The target is a Barstar (barnase inhibitor) domain-containing protein from Actinomycetes.

Target sequence: MTQLEFWPDYGAGPLWTEDGKAADLAVLGLPDRLVERLAVWNGQYAEEKVPLPGSGDAEWLREGVALLRRTREALGSSFQIVVTEPWWDEDPI

Starting antibody Fv, with heavy (HC) and light (LC) chains each numbered sequentially: VH: QITLKESGPTLVKPTQTLTLTCTVSGFDVRHYDVNWIRQPPGKALEWLGVIYGRGKKLYNAAFMSRLTITKDNSKNQVVLTMNNMDPVDTATYYCARDIFLSKNVFVGYWGQGTLVTVSS VL: DIQMTQSPSSLSASVGDRVTITCKASQDISSYLAWYQQKPGKAPKLLIYDASSRFTGVPDRFSGSGYGTDFTFTISSLQPEDIATYFCQQDKSDGYTFGQGTKLEIK

Folding the sequences together gives this model.
Amino acid sequence: MTQLEFWPDYGAGPLWTEDGKAADLAVLGLPDRLVERLAVWNGQYAEEKVPLPGSGDAEWLREGVALLRRTREALGSSFQIVVTEPWWDEDPI
Amino acid sequence: QITLKESGPTLVKPTQTLTLTCTVSGFDVRHYDVNWIRQPPGKALEWLGVIYGRGKKLYNAAFMSRLTITKDNSKNQVVLTMNNMDPVDTATYYCARDIFLSKNVFVGYWGQGTLVTVSS
Amino acid sequence: DIQMTQSPSSLSASVGDRVTITCKASQDISSYLAWYQQKPGKAPKLLIYDASSRFTGVPDRFSGSGYGTDFTFTISSLQPEDIATYFCQQDKSDGYTFGQGTKLEIK
Repeated sequence: MTQLEFWPDYGAGPLWTEDGKAADLAVLGLPDRLVERLAVWNGQYAEEKVPLPGSGDAEWLREGVALLRRTREALGSSFQIVVTEPWWDEDPI
Repeated sequence: QITLKESGPTLVKPTQTLTLTCTVSGFDVRHYDVNWIRQPPGKALEWLGVIYGRGKKLYNAAFMSRLTITKDNSKNQVVLTMNNMDPVDTATYYCARDIFLSKNVFVGYWGQGTLVTVSS
Repeated sequence: DIQMTQSPSSLSASVGDRVTITCKASQDISSYLAWYQQKPGKAPKLLIYDASSRFTGVPDRFSGSGYGTDFTFTISSLQPEDIATYFCQQDKSDGYTFGQGTKLEIK
């Protein structure tokens, strides 16, 4: 089982390998639409998007949760996607 | 307010090339995917293709030999070009934006559609 | 391509009736299915996503169920404004496919 981290960030992400490098989404075998949406969504990251402080960007956060769920289903049991930020494992607002 | 609007000719002769323009407002075409979908009169919707926010394209295999989708980011426009039109291509043509919610991707915002008739 | 087969193709029912429409996918699509309403001359409107979740503003007389290949859409008590064509759409693959639609009429 391969571990990945879900962490949106400037310049790279949102998936990371255990050695701290950005995962190459194309080699994970994800469908093109999902790869494209992950890349664009991550490119919209900014510190005010997350709810620290305040409420963040509800639409961007909701899409992030949806993308994480779809990515977990697409990768299956061969991968474990961990999160550090608590809002990614919650239902969308 | 998110809107999409199709514009272009409503009558095309067989063998001619169709060009339709989708003008969008309320979102940036660099950040969202735009689909072209058509509906022949009284028949099912047919997905033609998509242009992703980053510019990659995917076409329905049945149409890919004569279909091109491009976009102009500065004008917030997406363009459909379909060569060698035939009367069976008579349909209402829609451009439409995806919504990603829960874990679904669905067509959430539709243009009003434009009927294109292909006849001699 | 994932084919969506919808039945019935047309349906006539009375106000207050329970209406049921089905879609069958040619392969497992999990819950990657949406239901749309389309009135004549208008673009489709989303009713149900993720097989069973109502979209914002959709009355609770509309519901969906199913998983895998067999899906059901239900109007619990038909209203006059529900005259439309209803169709399903899968989003499991990168290219969408749609059911051929069910035309619903009031007796």

All structures and binding effects here are computed rather than measured, and may be mistaken.

The first variant combines HC Val105→His with LC Asp91→Asn and ranks far lower than the starting design, which remains the template. In the template, HC Val105 in CDR-H3 rests against target Arg33, while LC Asp91 in CDR-L3 holds target Arg70 through a salt bridge and a backbone hydrogen bond. The variant cannot be placed reliably on the target, and either the added bulk or the lost charge could be responsible.

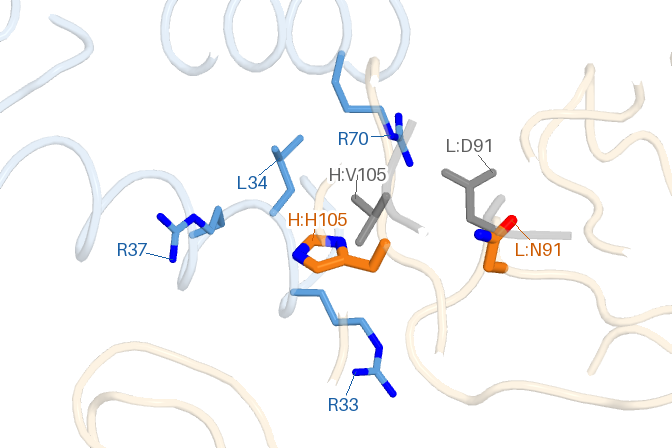
HC Val105→His and LC Asp91→Asn near target Arg33, Leu34, Arg37 and Arg70, with old side chains gray, new ones orange and target residues blue. In every panel, a dashed line is a polar contact in that particular model; a bond that most other predictions lack is treated as absent in the text.

LC Asp91→His, made alone, is predicted to bind far worse. No dependable binding geometry emerges, so the histidine's contacts are unknown. It is larger than aspartate and lacks the negative charge, which suggests that target Arg70 needs a compact acidic partner here.

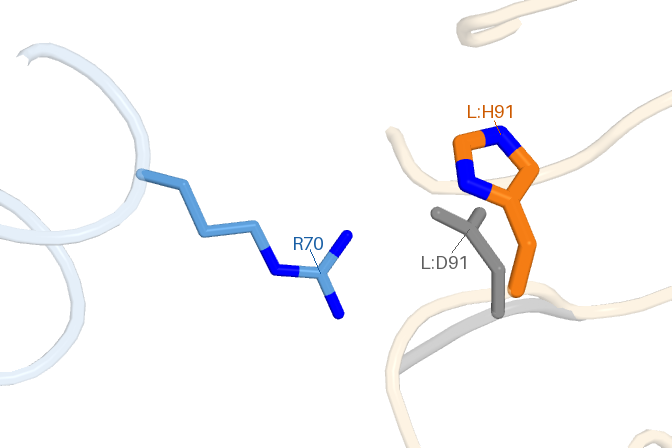
LC Asp91→His, overlaid on the template's pose, with target Arg70.

Pairing LC Asp91→Glu with LC Asp94→Pro leaves the design far behind in the prediction, with an uncertain binding mode. Glutamate keeps the charge but reaches farther. LC Asp94, also in CDR-L3, lies against target Pro31, Asp32 and Arg33 and hydrogen-bonds to the backbone of the latter two. Proline cannot make those side-chain bonds and restricts the loop, although the effects of the two replacements cannot be separated.

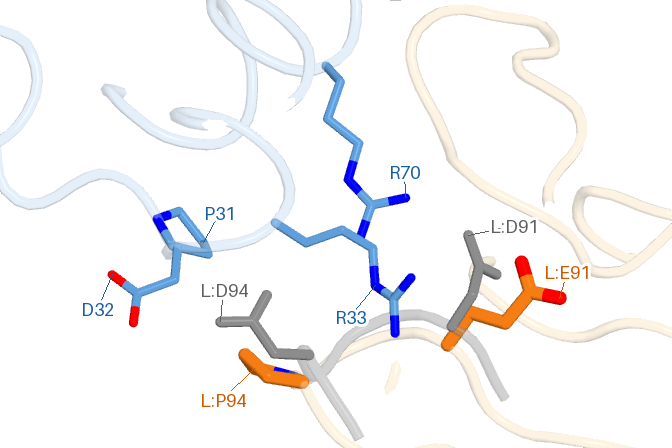
LC Asp91→Glu and LC Asp94→Pro, overlaid on the template's pose, with target Pro31, Asp32, Arg33 and Arg70.

A variant with HC Lys56→Leu and HC Ser102→Val scores far below the template. HC Lys56 in CDR-H2 forms a salt bridge with target Asp32 and lies along target Glu36, whereas HC Ser102 in CDR-H3 only grazes target Val65, Ala66 and Arg69. Two hydrophobic side chains plausibly suit these largely charged surroundings poorly, but the modelled complex is too uncertain to show what either does.

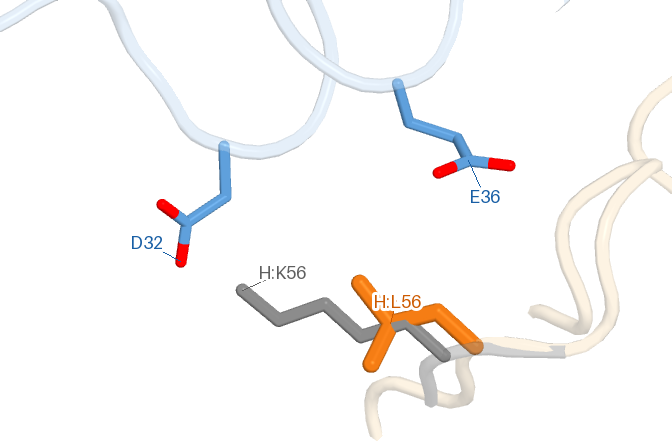
HC Lys56→Leu with target Asp32 and Glu36.

HC Ser102→Asn is predicted to bind better and becomes the template. The longer amide side chain hydrogen-bonds to target Arg69, which serine hardly reaches. Elsewhere, LC Asp91 and LC Ser93 gain backbone hydrogen bonds to target Arg33, while HC Asp98 loses its salbridge to that residue and HC Phe100 loses contact with target Ala66 and Arg70. The asparagine's own bond is the simplest explanation, though the rearrangement may contribute.

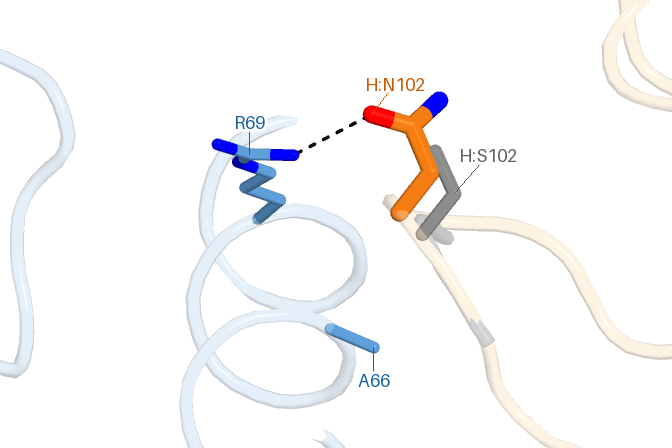
HC Ser102→Asn with target Ala66 and Arg69.

On this template, HC His31→Asp ranks far lower. The histidine, in CDR-H1, makes a backbone hydrogen bond to target Arg37, sits against target Val40 and Gln44, and also hydrogen-bonds to that glutamine. The variant has no trustworthy placement, but a carboxylate may be costly to desolvate beside the hydrophobic valine.

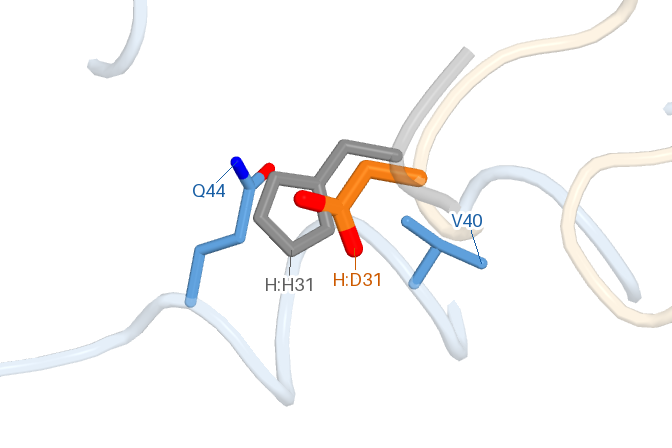
HC His31→Asp, overlaid on the template's pose, with target Val40 and Gln44.

Together, HC Lys103→Arg and LC Asp91→Asn are predicted to destabilize the complex greatly. HC Lys103 in CDR-H3 stretches across target Arg69, Arg70 and Glu73, with a backbone hydrogen bond to target Arg70 and a salt bridge to the glutamate. The new contacts cannot be read with confidence. Arginine preserves the positive charge, so suspicion falls on the loss of LC Asp91, in line with the earlier variants there.

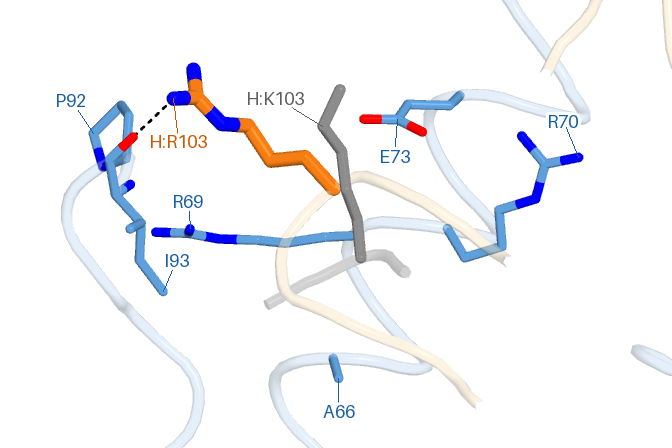
HC Lys103→Arg with target Ala66, Arg69, Arg70, Glu73, Pro92 and Ile93.

HC Lys56→His with LC Lys92→Trp comes out behind in the prediction. Histidine still meets target Glu36 but gives up the salt bridge to target Asp32, and the CDR-L3 tryptophan only brushes target Arg70, as the lysine does. Around target Arg33, contacts from HC Asn35, HC Asp98 and LC Tyr96 replace the backbone bonds from LC Asp91 and LC Ser93. The missing charge pair with target Asp32 is a likely cost, though neither replacement is tested alone.

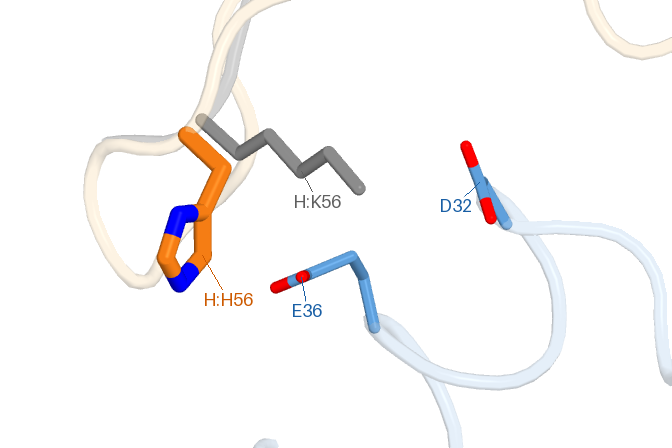
HC Lys56→His with target Asp32 and Glu36.

HC Tyr52→Phe with HC Gly108→Leu comes out ahead in the prediction, and both are carried forward. Without its hydroxyl, the CDR-H2 ring touches target Asp32 as well as Arg33 and Glu36. HC position 108, in CDR-H3, has no consistent target contact before or after, so any effect there is presumably indirect. HC Asn35 gains a hydrogen bond and HC Asp98 regains its salt bridge, both to target Arg33, and HC Leu58 settles against target Asp32. These may outweigh the contacts lost between HC His31 and target Val40 and Gln44, and between LC Asp91 and target Arg33. Neither replacement can be credited separately.

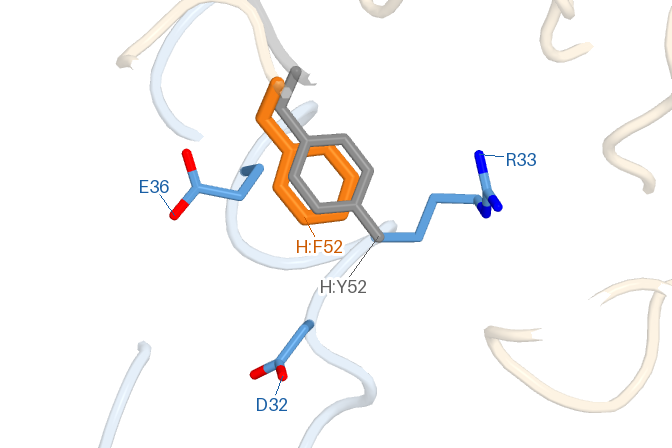
HC Tyr52→Phe with target Asp32, Arg33 and Glu36.

LC Asp91→Tyr scores far below the new template. Both bonds to target Arg70 disappear, and tyrosine finds no lasting contact in their place. The heavy chain's contacts shift too: HC Phe100 picks up target Glu63 and Ala66, while HC Tyr32, HC Arg54 and HC Lys56 each lose packing. This suggests that the aspartate helps position the whole Fv.

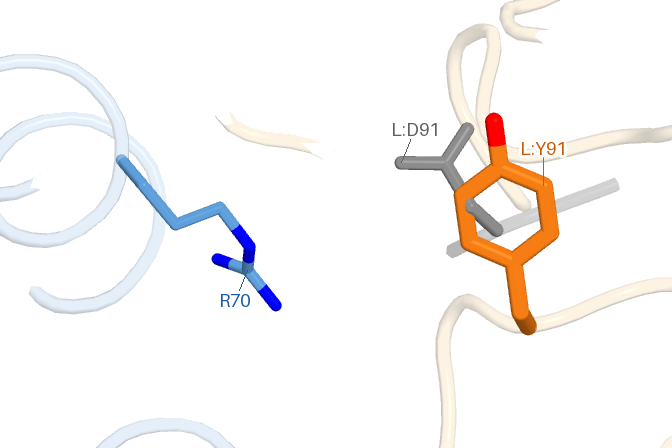
LC Asp91→Tyr with target Arg70.

On its own, HC Lys103→Arg ranks about level with the template, which keeps its lysine. Arginine retains the salt bridge to target Glu73 and the backbone bond to target Arg70, although it no longer packs against the latter. Either long, basic side chain seems to serve, which points to LC Asp91→Asn as the liability in the earlier pairing.

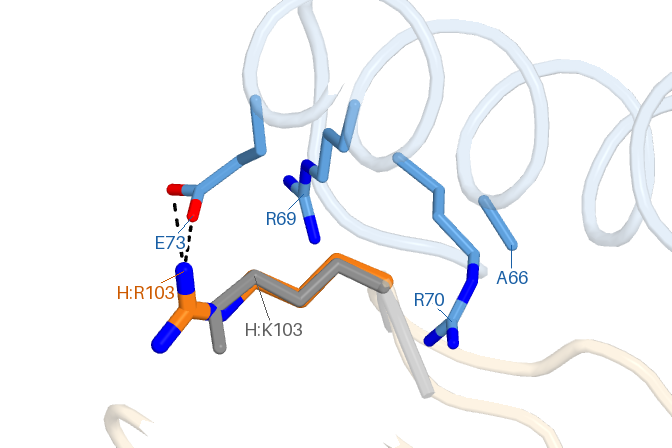
HC Lys103→Arg with target Ala66, Arg69, Arg70 and Glu73.

With HC Phe100→His, the design is predicted to bind worse. This CDR-H3 phenylalanine spans two helical stretches of the target, touching Leu34 and Arg37 in one and Leu67 and Arg70 in the other. Histidine keeps only target Arg37 and Leu67. A smaller, more polar ring probably covers the leucine patch less well.

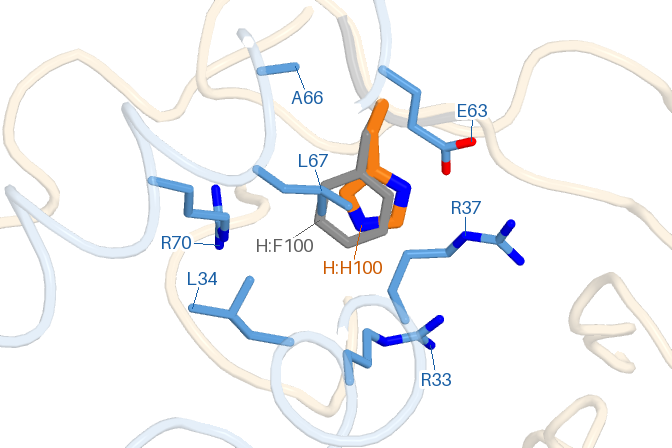
HC Phe100→His with target Arg33, Leu34, Arg37, Glu63, Ala66, Leu67 and Arg70.

The combination of HC Asp98→Glu and HC Lys103→Ser ranks lower. In CDR-H3, glutamate preserves the salt bridge to target Arg33 and adds packing against it, but serine keeps none of the lysine's contacts. HC Asn104 gains a backbone bond to target Arg70, while HC Leu101 parts from target Arg62, among other shifts. Shortening the lysine looks like the larger cost, although the glutamate may share in it.

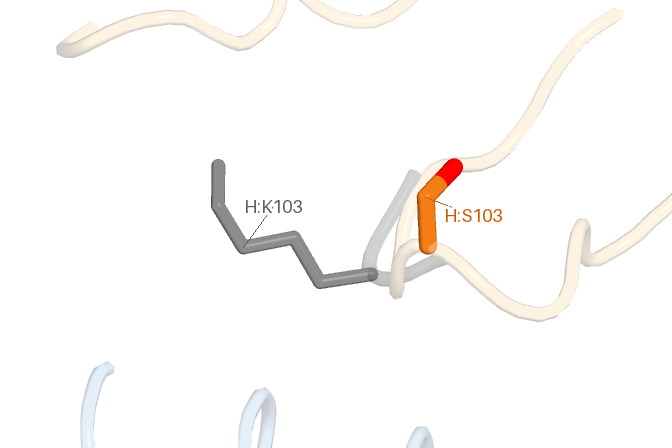
HC Lys103→Ser, with the template overlaid on the variant's pose and no target residue near enough to draw.

HC His31→Gly and LC Tyr96→Trp are together predicted to stabilize the complex, and both enter the template. Glycine keeps the backbone hydrogen bond to target Arg37 and adds one to target Gln44, perhaps because the loop can approach more closely without a side chain. In CDR-L3, tryptophan still lies against target Arg33 but lacks the tyrosine's hydrogen bond, and its broader ring may offer the arginine a better face to stack on. LC Asp94 loses its packing against target Asp32. The gain could come from either replacement or both.

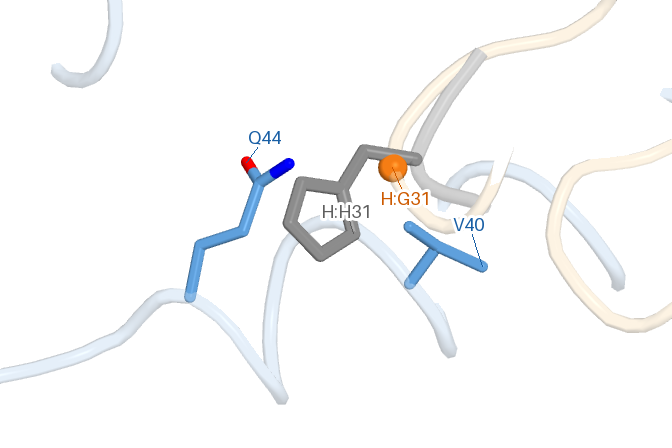
HC His31→Gly with target Val40 and Gln44.

HC Lys103→Gly is predicted to bind far worse. The backbone bond to target Arg70 survives, but packing across target Arg69, Arg70 and Glu73 is gone, and CDR-H1 loses its hold on target Arg37 and Gln44. In this template the lysine shows no salt bridge to target Glu73, so the loss of its long side chain, or added loop flexibility, may matter more than charge.

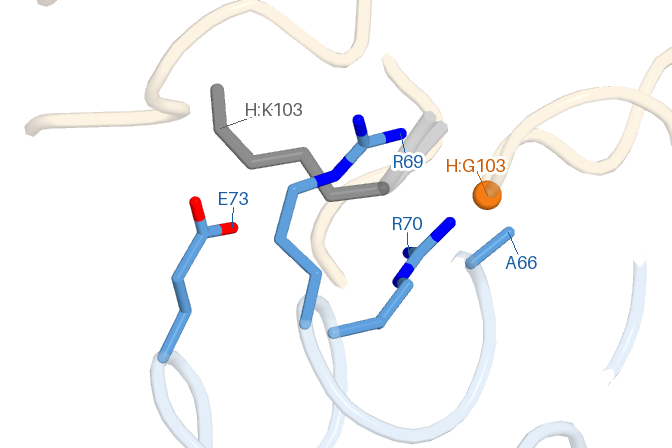
HC Lys103→Gly with target Ala66, Arg69, Arg70 and Glu73.

The replacement HC Gly53→Asp in CDR-H2 falls far behind in the prediction. Where glycine just skims target Val40, aspartate presses against it. HC Gly31 loses both backbone bonds, and HC Tyr32 leaves target Arg37. A charged group against the valine probably pushes the neighboring CDR-H1 away from the helix.

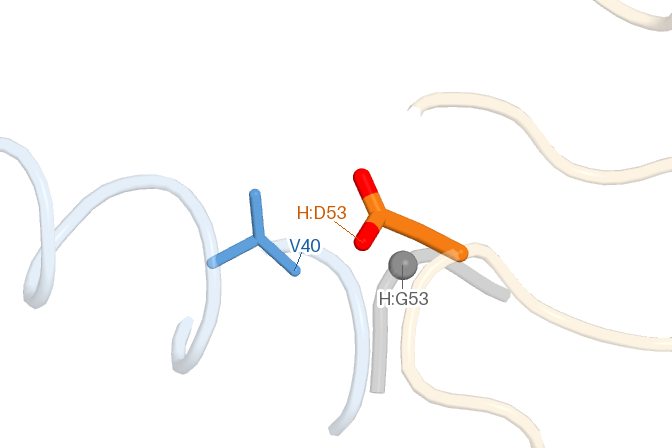
HC Gly53→Asp with target Val40.

A variant carrying HC Asn102→Asp and LC Asp94→Gly scores far below the template. The new aspartate turns the hydrogen bond with target Arg69 into a salt bridge. Glycine keeps a backbone bond to target Arg33 but loses the packing on target Pro31 and Arg33 and the side-chain bonds to the backbone of target Asp32 and Arg33. LC Asp94 appears to cap the start of that helix, which may be worth more than relief from the like charge of target Asp32, though the two replacements are not separated.

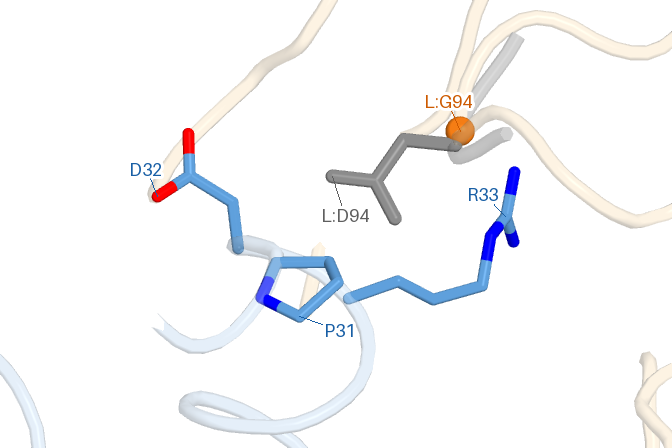
LC Asp94→Gly with target Pro31, Asp32 and Arg33.

The best design carries HC His31→Gly, HC Tyr52→Phe, HC Ser102→Asn, HC Gly108→Leu and LC Tyr96→Trp. It is predicted to bind far better than the starting design, and its interface is modelled with confidence.

Final sequence: VH: QITLKESGPTLVKPTQTLTLTCTVSGFDVRGYDVNWIRQPPGKALEWLGVIFGRGKKLYNAAFMSRLTITKDNSKNQVVLTMNNMDPVDTATYYCARDIFLNKNVFVLYWGQGTLVTVSS VL: DIQMTQSPSSLSASVGDRVTITCKASQDISSYLAWYQQKPGKAPKLLIYDASSRFTGVPDRFSGSGYGTDFTFTISSLQPEDIATYFCQQDKSDGWTFGQGTKLEIK

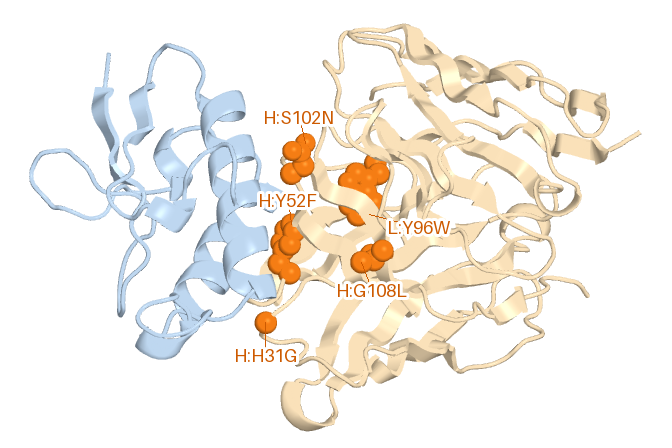
The final complex, with the target pale blue, the binder pale orange and side chains that differ from the start as orange spheres.

The predictions favor a binder that meets the arginines on the target's helices with acids, aromatic rings and hydrogen bonds. The clearest preference is for LC Asp91 opposite target Arg70, since every variant that changes it ranks far lower. Target Arg33 is surrounded by HC Asp98, HC Asn35, HC Phe52 and LC Trp96, with LC Asp94 bonding to its backbone. HC position 100 favors a hydrophobic ring over target Leu34 and Leu67, HC 102 an amide that reaches target Arg69, and HC 103 a long side chain, either lysine or arginine. The acidic target residues Asp32 and Glu36 pair with HC Lys56 and HC Arg54.

Near target Val40, the preferred design has glycine at HC 31 and HC 53, and aspartate at either is strongly disfavored. The predictions also argue against shortening HC Lys103 or making HC Phe100 more polar and, on the weaker evidence of paired replacements, against removing HC Lys56 or LC Asp94.